The problem with this site on a bacterial DUF86 domain-containing protein was its mixed chemistry. Acidic and basic side chains lay among exposed hydrophobic groups on a mostly helical surface, so a binder had to cover the nonpolar parts without stranding charges away from water or a partner.

Target: MKDNKVFLRHILERIGRVELYIRDADWENFQSDIKTVDAVVRNIEVIGEAATDMSGEFREQTKQIKWRKIIDTRNRIIHGYASVDLEIIWDISQNDLPVLKKQIEEILKDLT

Starting antibody Fv: VH: QVQLVQSGSELKKPGASVKVSCKASGYTFTSYTIHWVRQAPGQGLEWMGWISTKTGKPTYADDFKGRFVFSLDTSVSTAYLQISSLKAEDTAVYYCARQDKLPPWSIYWGQGTLVTVSS VL: DIVMTQSPLSLPVTPGEPASISCKSSQSLDRYGITSGSLAWYLQKPGQSPQLLIYWLSFRFSGVPDRFSGSGSGTDFTLKISRVEAEDVGVYYCKQNGLRQAFGQGTKLEIK

A model of the two together, with the target as the first chain:
């Protein structure tokens, strides 16, 4: 079983990939860039999967992160909303992932 | 240094048109979305919409669909707001602002352009 | 579209006293994502263009004193000033930063 630091660093890596992919994008060109959209959606799914793989004990110790929201977002994507709800994907990339990144960075500081 | 410099104040009669310019400097114009924000005298800020500088496609808030048109001239790094069929209630200061990337909010603002509509 | 409702609309404060400004959204800001990161606060000082104070709910922009803090979740958000100074005079706006953006009506802070 991988320890929770490995899952946290994996999430940071995936956020980093999203940041790279959309560095030069705005909403208008993002929604027509199918390759980038698919890449961003996949990384959000992987982030949600990592959240489900963390221990319940660790999630209880880190309630500043809304773990259920992360998992629910993945579930909405898997149930066929990804191609329809690009606005949600874009908003997650702009306003949620950067905040999650900072929260995880703070948690990792406390674990060292 | 990032700057947004707007055209000077305008005095117009009802029914006329006005075109406000917002000239950007100090950065790559097509890399950042431009927002337009209205502030009527003594009132709060109203988001009017934005324009993608990559595609030229505008997005308007519901109250600004119609007489308000956003446009660009990327050859001179300039965004425009055109208001047709001016009404007295269009009297306001109009701001342009650049949406930044990190964080994705408007940080750099023009100085504002006062448009006065009176008979 | 999301409506942002501020209270109070006018806030006279004695220098050195705390101040608190409420902002309520017509819809939950975390119903689409992982965090309430789409909320910011702006200050417009007399005769000036607006300036960013707080972004991603609680992050202070560069140069903003630590007496300013933002908090909240769901539909209810608060800007606090722990000790008001004369330079804090102006109109404070909350702003929602989705694809459809909205300012609150503004709260005029003044020294009494």

Numbering runs sequentially along each chain rather than by an antibody scheme. All structures and effects on binding here were computed, not measured in a laboratory. Each trial mutated the best design so far, called the template.

## Trial 1: VH D100E/W105F

Both mutations were in CDR-H3, where VH D100 had no steady target contact and VH W105 only grazed target N95. Relative to the starting design, the pair made the Fv a better predicted binder, and it became the template.

VH E100 still lacked a steady contact, and VH F105 still grazed target N95. Elsewhere, VH T33 now packed against target D26 and VH L102 against target P98. The loop may have settled differently, but neither mutation could be credited alone.

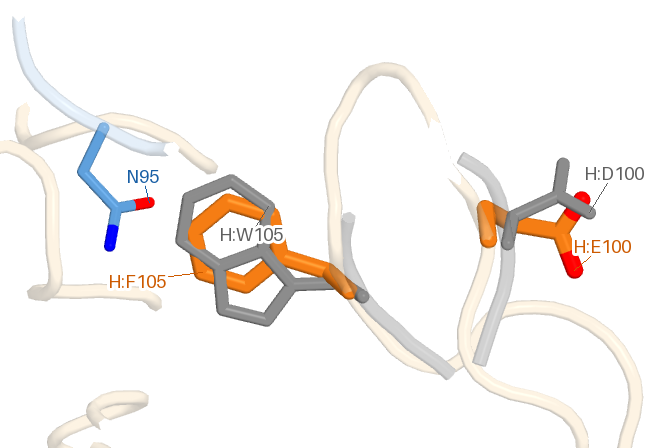
VH D100E/W105F near target N95, with old side chains in gray, new ones in orange and the target in blue. Dashes in these pictures mark polar contacts in a single prediction; the description keeps to bonds found in a majority of the models.

## Trial 2: VL G98K

VL G98 in CDR-L3 lay just within reach of target D91. With lysine there, the binder was predicted to outperform the template, and the mutation was kept.

VL K98 lay against target D91 and formed a salt bridge with it. Giving that carboxylate a partner probably outweighed the loss of contacts from VH T33 to target D26 and from VH K101 to the target R23 backbone.

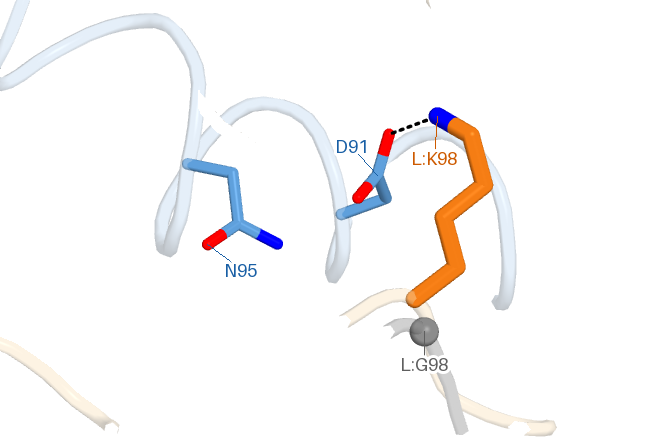
VL G98K with target D91 and N95.

## Trial 3: VH Y32S/VL Y32D

VH Y32 in CDR-H1 had no steady target contact, whereas VL Y32 in CDR-L1 rested on target I88 and hydrogen-bonded through its backbone to target R76. Replacing both was expected to leave the Fv binding far less tightly, so the template stayed.

The variant could not be placed reliably on the target. Two aromatic rings had been removed at once, and this trial alone could not separate their effects.

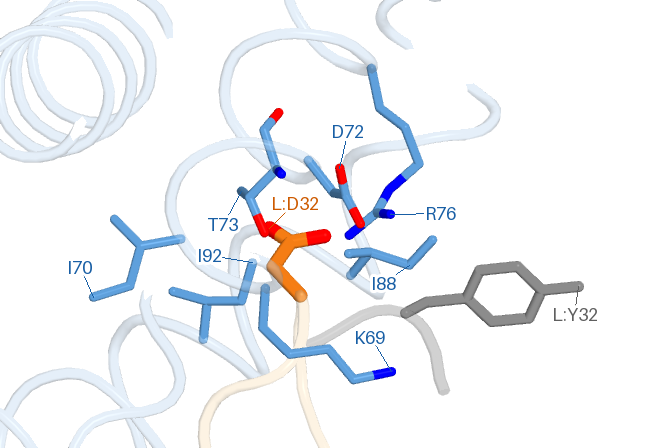
VL Y32D laid onto the template's pose, with target residues including R76 and I88.

## Trial 4: VH Y32S

This time the CDR-H1 tyrosine, which had no lasting hold on the target, was changed alone. The binder bearing VH Y32S was predicted to engage the target far less tightly than the template, and was dropped.

Again no dependable pose emerged, so this mutation was enough for a loss like the previous one. Target contacts did not explain it. The ring may have braced the neighbouring loops in a way that serine could not.

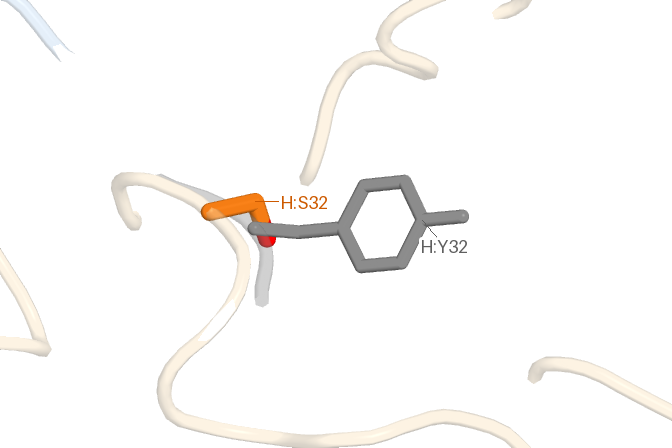
VH Y32S laid onto the template's pose, with no target residue close enough to draw.

## Trial 5: VH T33L/VL W56R

VH T33 in CDR-H1 brushed target D26. VL W56 in CDR-L2 hydrogen-bonded to the target Q94 backbone and covered target N95, P98, V99 and K102. Compared with the template, these mutations made a far poorer predicted binder, and neither was kept.

The complex was too uncertain to read contacts from. Arginine plausibly suited the nonpolar patch poorly, especially beside target K102, but the larger leucine could also have contributed.

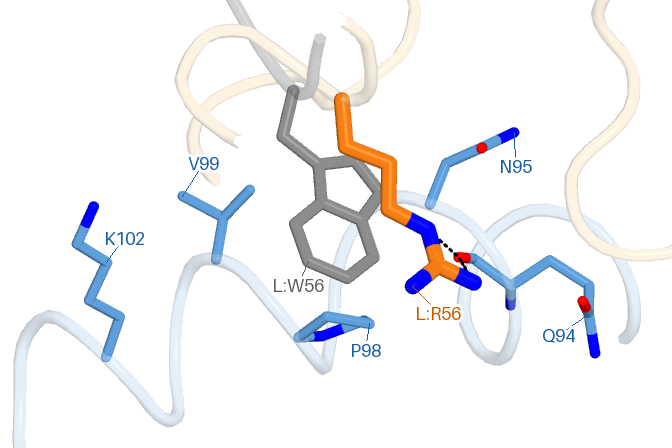
VL W56R with target Q94, N95, P98, V99 and K102.

## Trial 6: VL R31E

VL R31 in CDR-L1 made only glancing contact with target K69 and R76. With its charge reversed, the modelled binder performed like the template, which was retained.

VL E31 touched the same residues just as lightly. An acid near basic groups looked attractive on paper, but this side chain probably stayed too solvated for its charge to matter much.

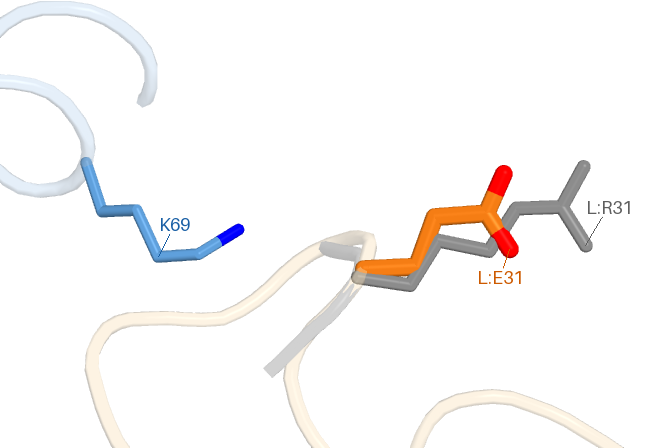
VL R31E beside target K69.

## Trial 7: VH S52K

VH S52 in CDR-H2 hydrogen-bonded to target D26 and sat against target E28. Lysine was predicted to leave the Fv binding much less tightly, and was not adopted.

No trustworthy pose was obtained. Despite the acidic neighbours, the position probably needed a small hydrogen-bonding group and had no room for a long cation.

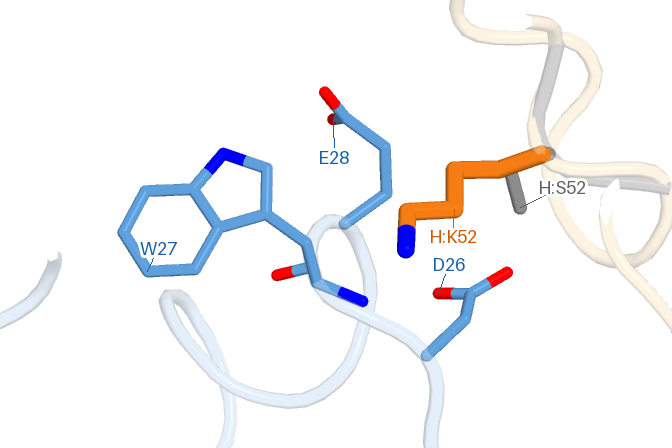
VH S52K laid onto the template's pose, with target D26, W27 and E28.

## Trial 8: VL Y32D/S36D

In CDR-L1, VL Y32 contacted target R76 and I88, while VL S36 had no steady partner. The binder bearing both aspartates engaged the target far less tightly in the prediction, so the template stood.

VL D36 reached target K66 and formed a salt bridge with target K69, but VL D32 lost target I88 and merely skimmed target R76. Hydrogen bonds from VL T35 and W56 to the target backbone also went, as did a salt bridge from VH K101 to target D24. Losing the tyrosine seemed the likelier cause, though it was not isolated.

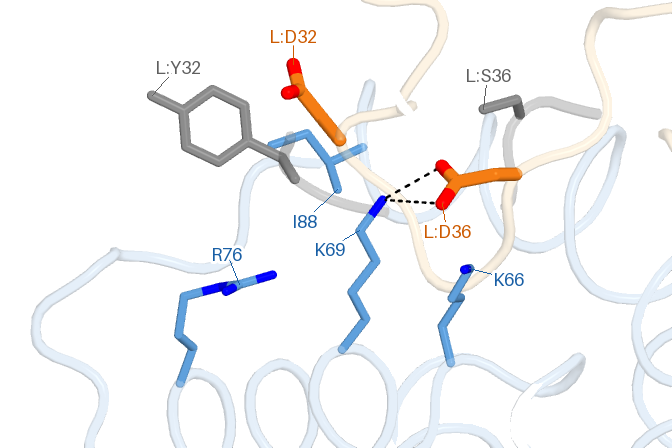
VL Y32D/S36D with target K66, K69, R76 and I88.

## Trial 9: VH L102N/VL S36D

VL S36D was now paired with a CDR-H3 mutation. Neither old residue had a steady target contact in the current template. Relative to that template, the pair made a better predicted binder, and both mutations were carried forward.

VL D36 formed a salt bridge with target K66, which also gained a hydrogen bond from framework residue VL S73. VH N102 had no steady contact. VH T33 regained target D26 and VH K101 traded target D24 for the R23 backbone, while VH K54 and VL T35 lost some contact.

Charge pairing was the most visible explanation, although the asparagine may have helped indirectly. The result also strengthened the suspicion against VL Y32D in trial 8.

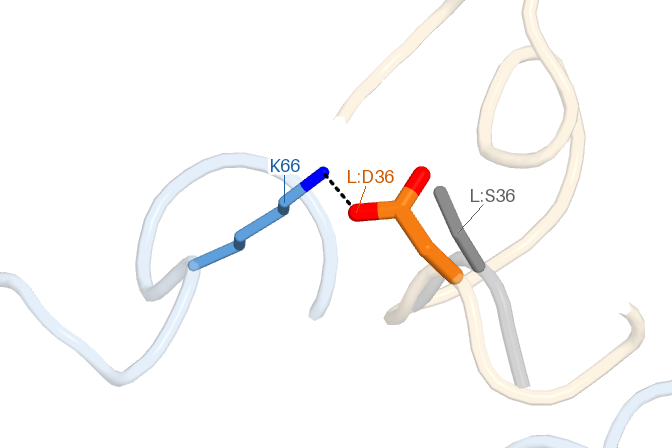
VL S36D with target K66.

## Trial 10: VL T35R

VL T35 in CDR-L1 hydrogen-bonded to target D96 through both backbone and side chain, and nestled against target D96 and V99. With arginine there, the binder was predicted to underperform the template by a wide margin, and was discarded.

VL R35 kept target V99 but lost target D96, and contacts elsewhere shifted both ways. Threonine's short hydroxyl probably met the carboxylate in a geometry that arginine could not reproduce, even with a complementary charge.

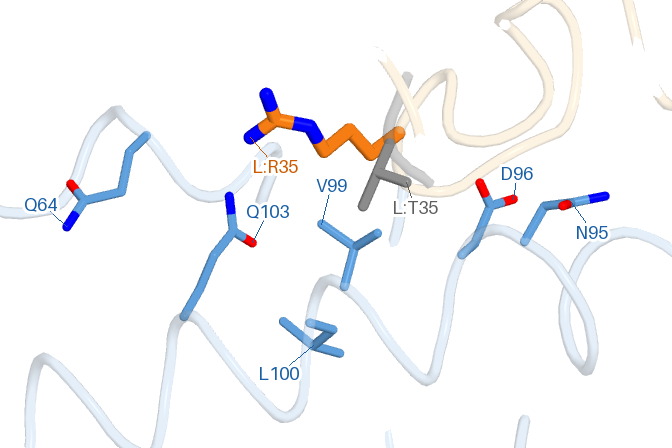
VL T35R with target residues including N95, D96 and V99.

## Trial 11: VL F59W/N97L

VL F59 in CDR-L2 leaned on target K102, and VL N97 in CDR-L3 hydrogen-bonded to target N95 through backbone and side chain. The mutations were expected to leave the Fv binding less tightly, and were not kept.

VL W59 preserved the contact with target K102, whereas VL L97 retained only the backbone bond. Losing the amide was a reasonable explanation, but other contacts rearranged too, and the tryptophan could not be cleared.

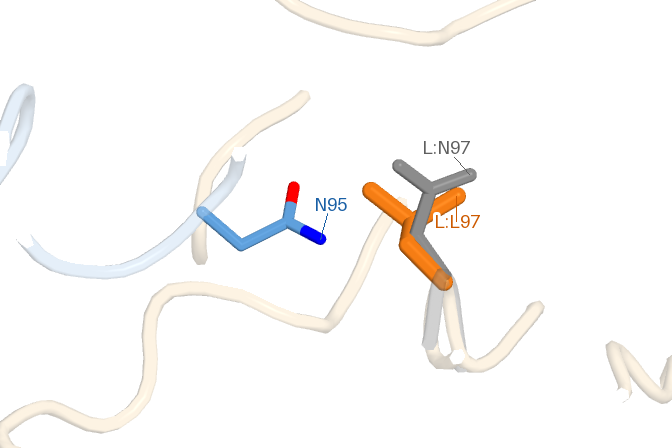
VL N97L with target N95.

## Trial 12: VL D36K/G37Y

In CDR-L1, VL D36 was paired with target K66, and VL G37 lay lightly against target N95, D96 and V99. The binder bearing lysine and tyrosine was computed to engage the target far less tightly than the template, which stayed.

Its placement was too uncertain to interpret. Lysine could have repelled target K66, and tyrosine could have crowded the interface or distorted the loop. Either might have sufficed.

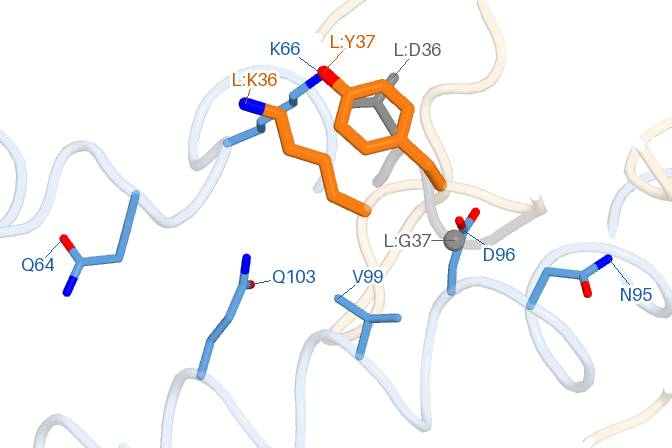
VL D36K/G37Y laid onto the template's pose, with target residues including K66, N95, D96 and V99.

## Trial 13: VL G33I/N97I

VL G33 in CDR-L1 skimmed target K69, T73, I92 and D96, while VL N97 hydrogen-bonded to target N95. Against the template, the two isoleucines made a far poorer predicted binder and were rejected.

VL I33 packed among target I70, T73, I92 and D96, but nearby VL D30 lost its salt bridge to target K66 and its backbone bond and packing with target K69. VL I97 lost the hydrogen bonds to target N95. The added packing apparently did not repay the polar losses, though the blame could not be divided.

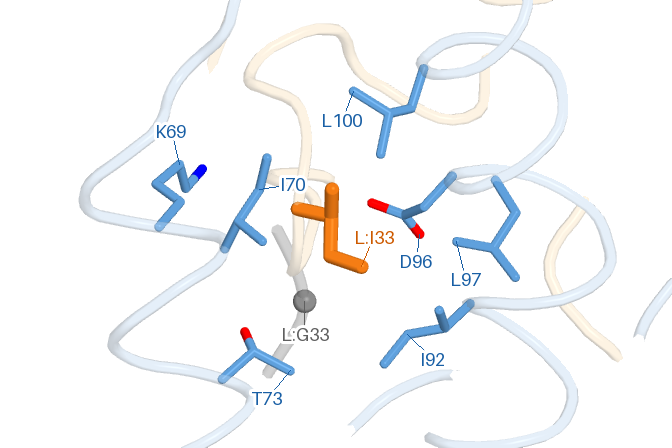
VL G33I with the template laid onto the new pose, near target K69, I70, T73, I92 and D96.

## Trial 14: VL K98H/L99H

In CDR-L3, VL K98 lay against target D91. VL L99 touched target W27 and E87 and hydrogen-bonded through its backbone to target D91. With both changed to histidine, the modelled binder fell far short of the template and was set aside.

VL H98 only brushed target D91 and N95, VL H99 kept just target E87, and VL R100 lost its salt bridge to that glutamate. The rigid, mostly neutral rings probably replaced neither lysine's reach nor leucine's nonpolar surface well.

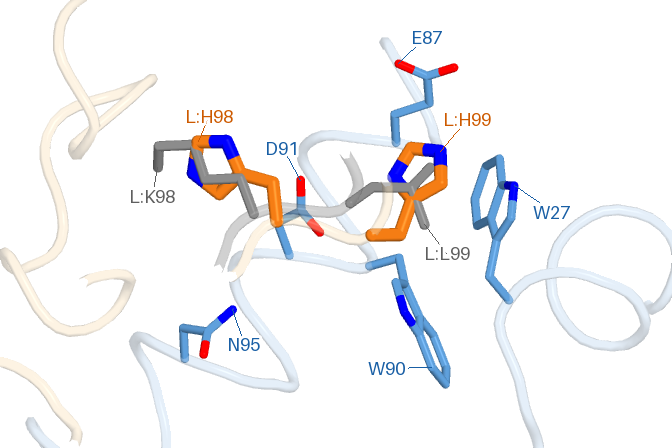
VL K98H/L99H with target W27, E87, W90, D91 and N95.

## Trial 15: VH K101H

VH K101 in CDR-H3 hydrogen-bonded to the target R23 backbone. Histidine was predicted to leave the Fv binding about as tightly, and the template was unchanged.

VH H101 only grazed target R23 and A25. The lost bond had come and gone in earlier trials, and probably contributed little.

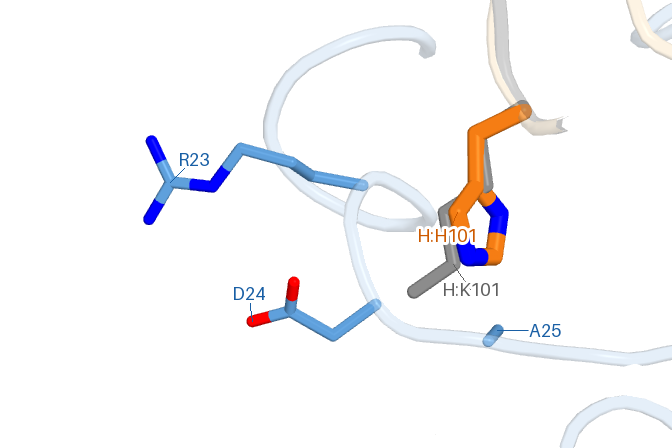
VH K101H with target R23, D24 and A25.

## What the predictions favored

The best design came from trial 9 and carried VH D100E/L102N/W105F and VL S36D/G98K. It was predicted to bind far better than the start, with a confidently modelled interface.

Final design: VH: QVQLVQSGSELKKPGASVKVSCKASGYTFTSYTIHWVRQAPGQGLEWMGWISTKTGKPTYADDFKGRFVFSLDTSVSTAYLQISSLKAEDTAVYYCARQEKNPPFSIYWGQGTLVTVSS VL: DIVMTQSPLSLPVTPGEPASISCKSSQSLDRYGITDGSLAWYLQKPGQSPQLLIYWLSFRFSGVPDRFSGSGSGTDFTLKISRVEAEDVGVYYCKQNKLRQAFGQGTKLEIK

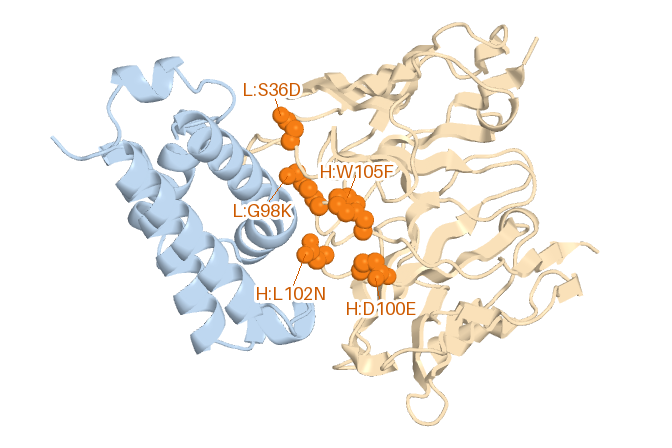
The whole final complex, with the target in pale blue, the binder in pale orange and side chains that differ from the start as orange spheres.

The predictions favored charges placed within reach of a partner: aspartates at VL 30 and 36 facing the target's K66 and K69 patch, VL R100 facing target E87, and lysine at VL 98 beside target D91, although that last salt bridge did not persist in the final model.

Close hydrogen bonds appeared to need short polar side chains, namely VH S52 for target D26, VL T35 for target D96 and VL N97 for target N95. Aromatic and aliphatic residues covered the nonpolar parts, with VH W50 and VL L99 on target W27, VL Y32 on target I88, VL I34 on target I70, and VL W56 on target P98 and V99.

The clearest things to avoid were long cations at VH 52 or VL 35 and serine in place of VH Y32, even though that tyrosine had no steady target contact. Paired mutations also argued, less directly, against bulk at VL G33 and G37 and against charges at VL 32 and 56. VL 31 and VH 101 tolerated the replacements tried, with no predicted gain.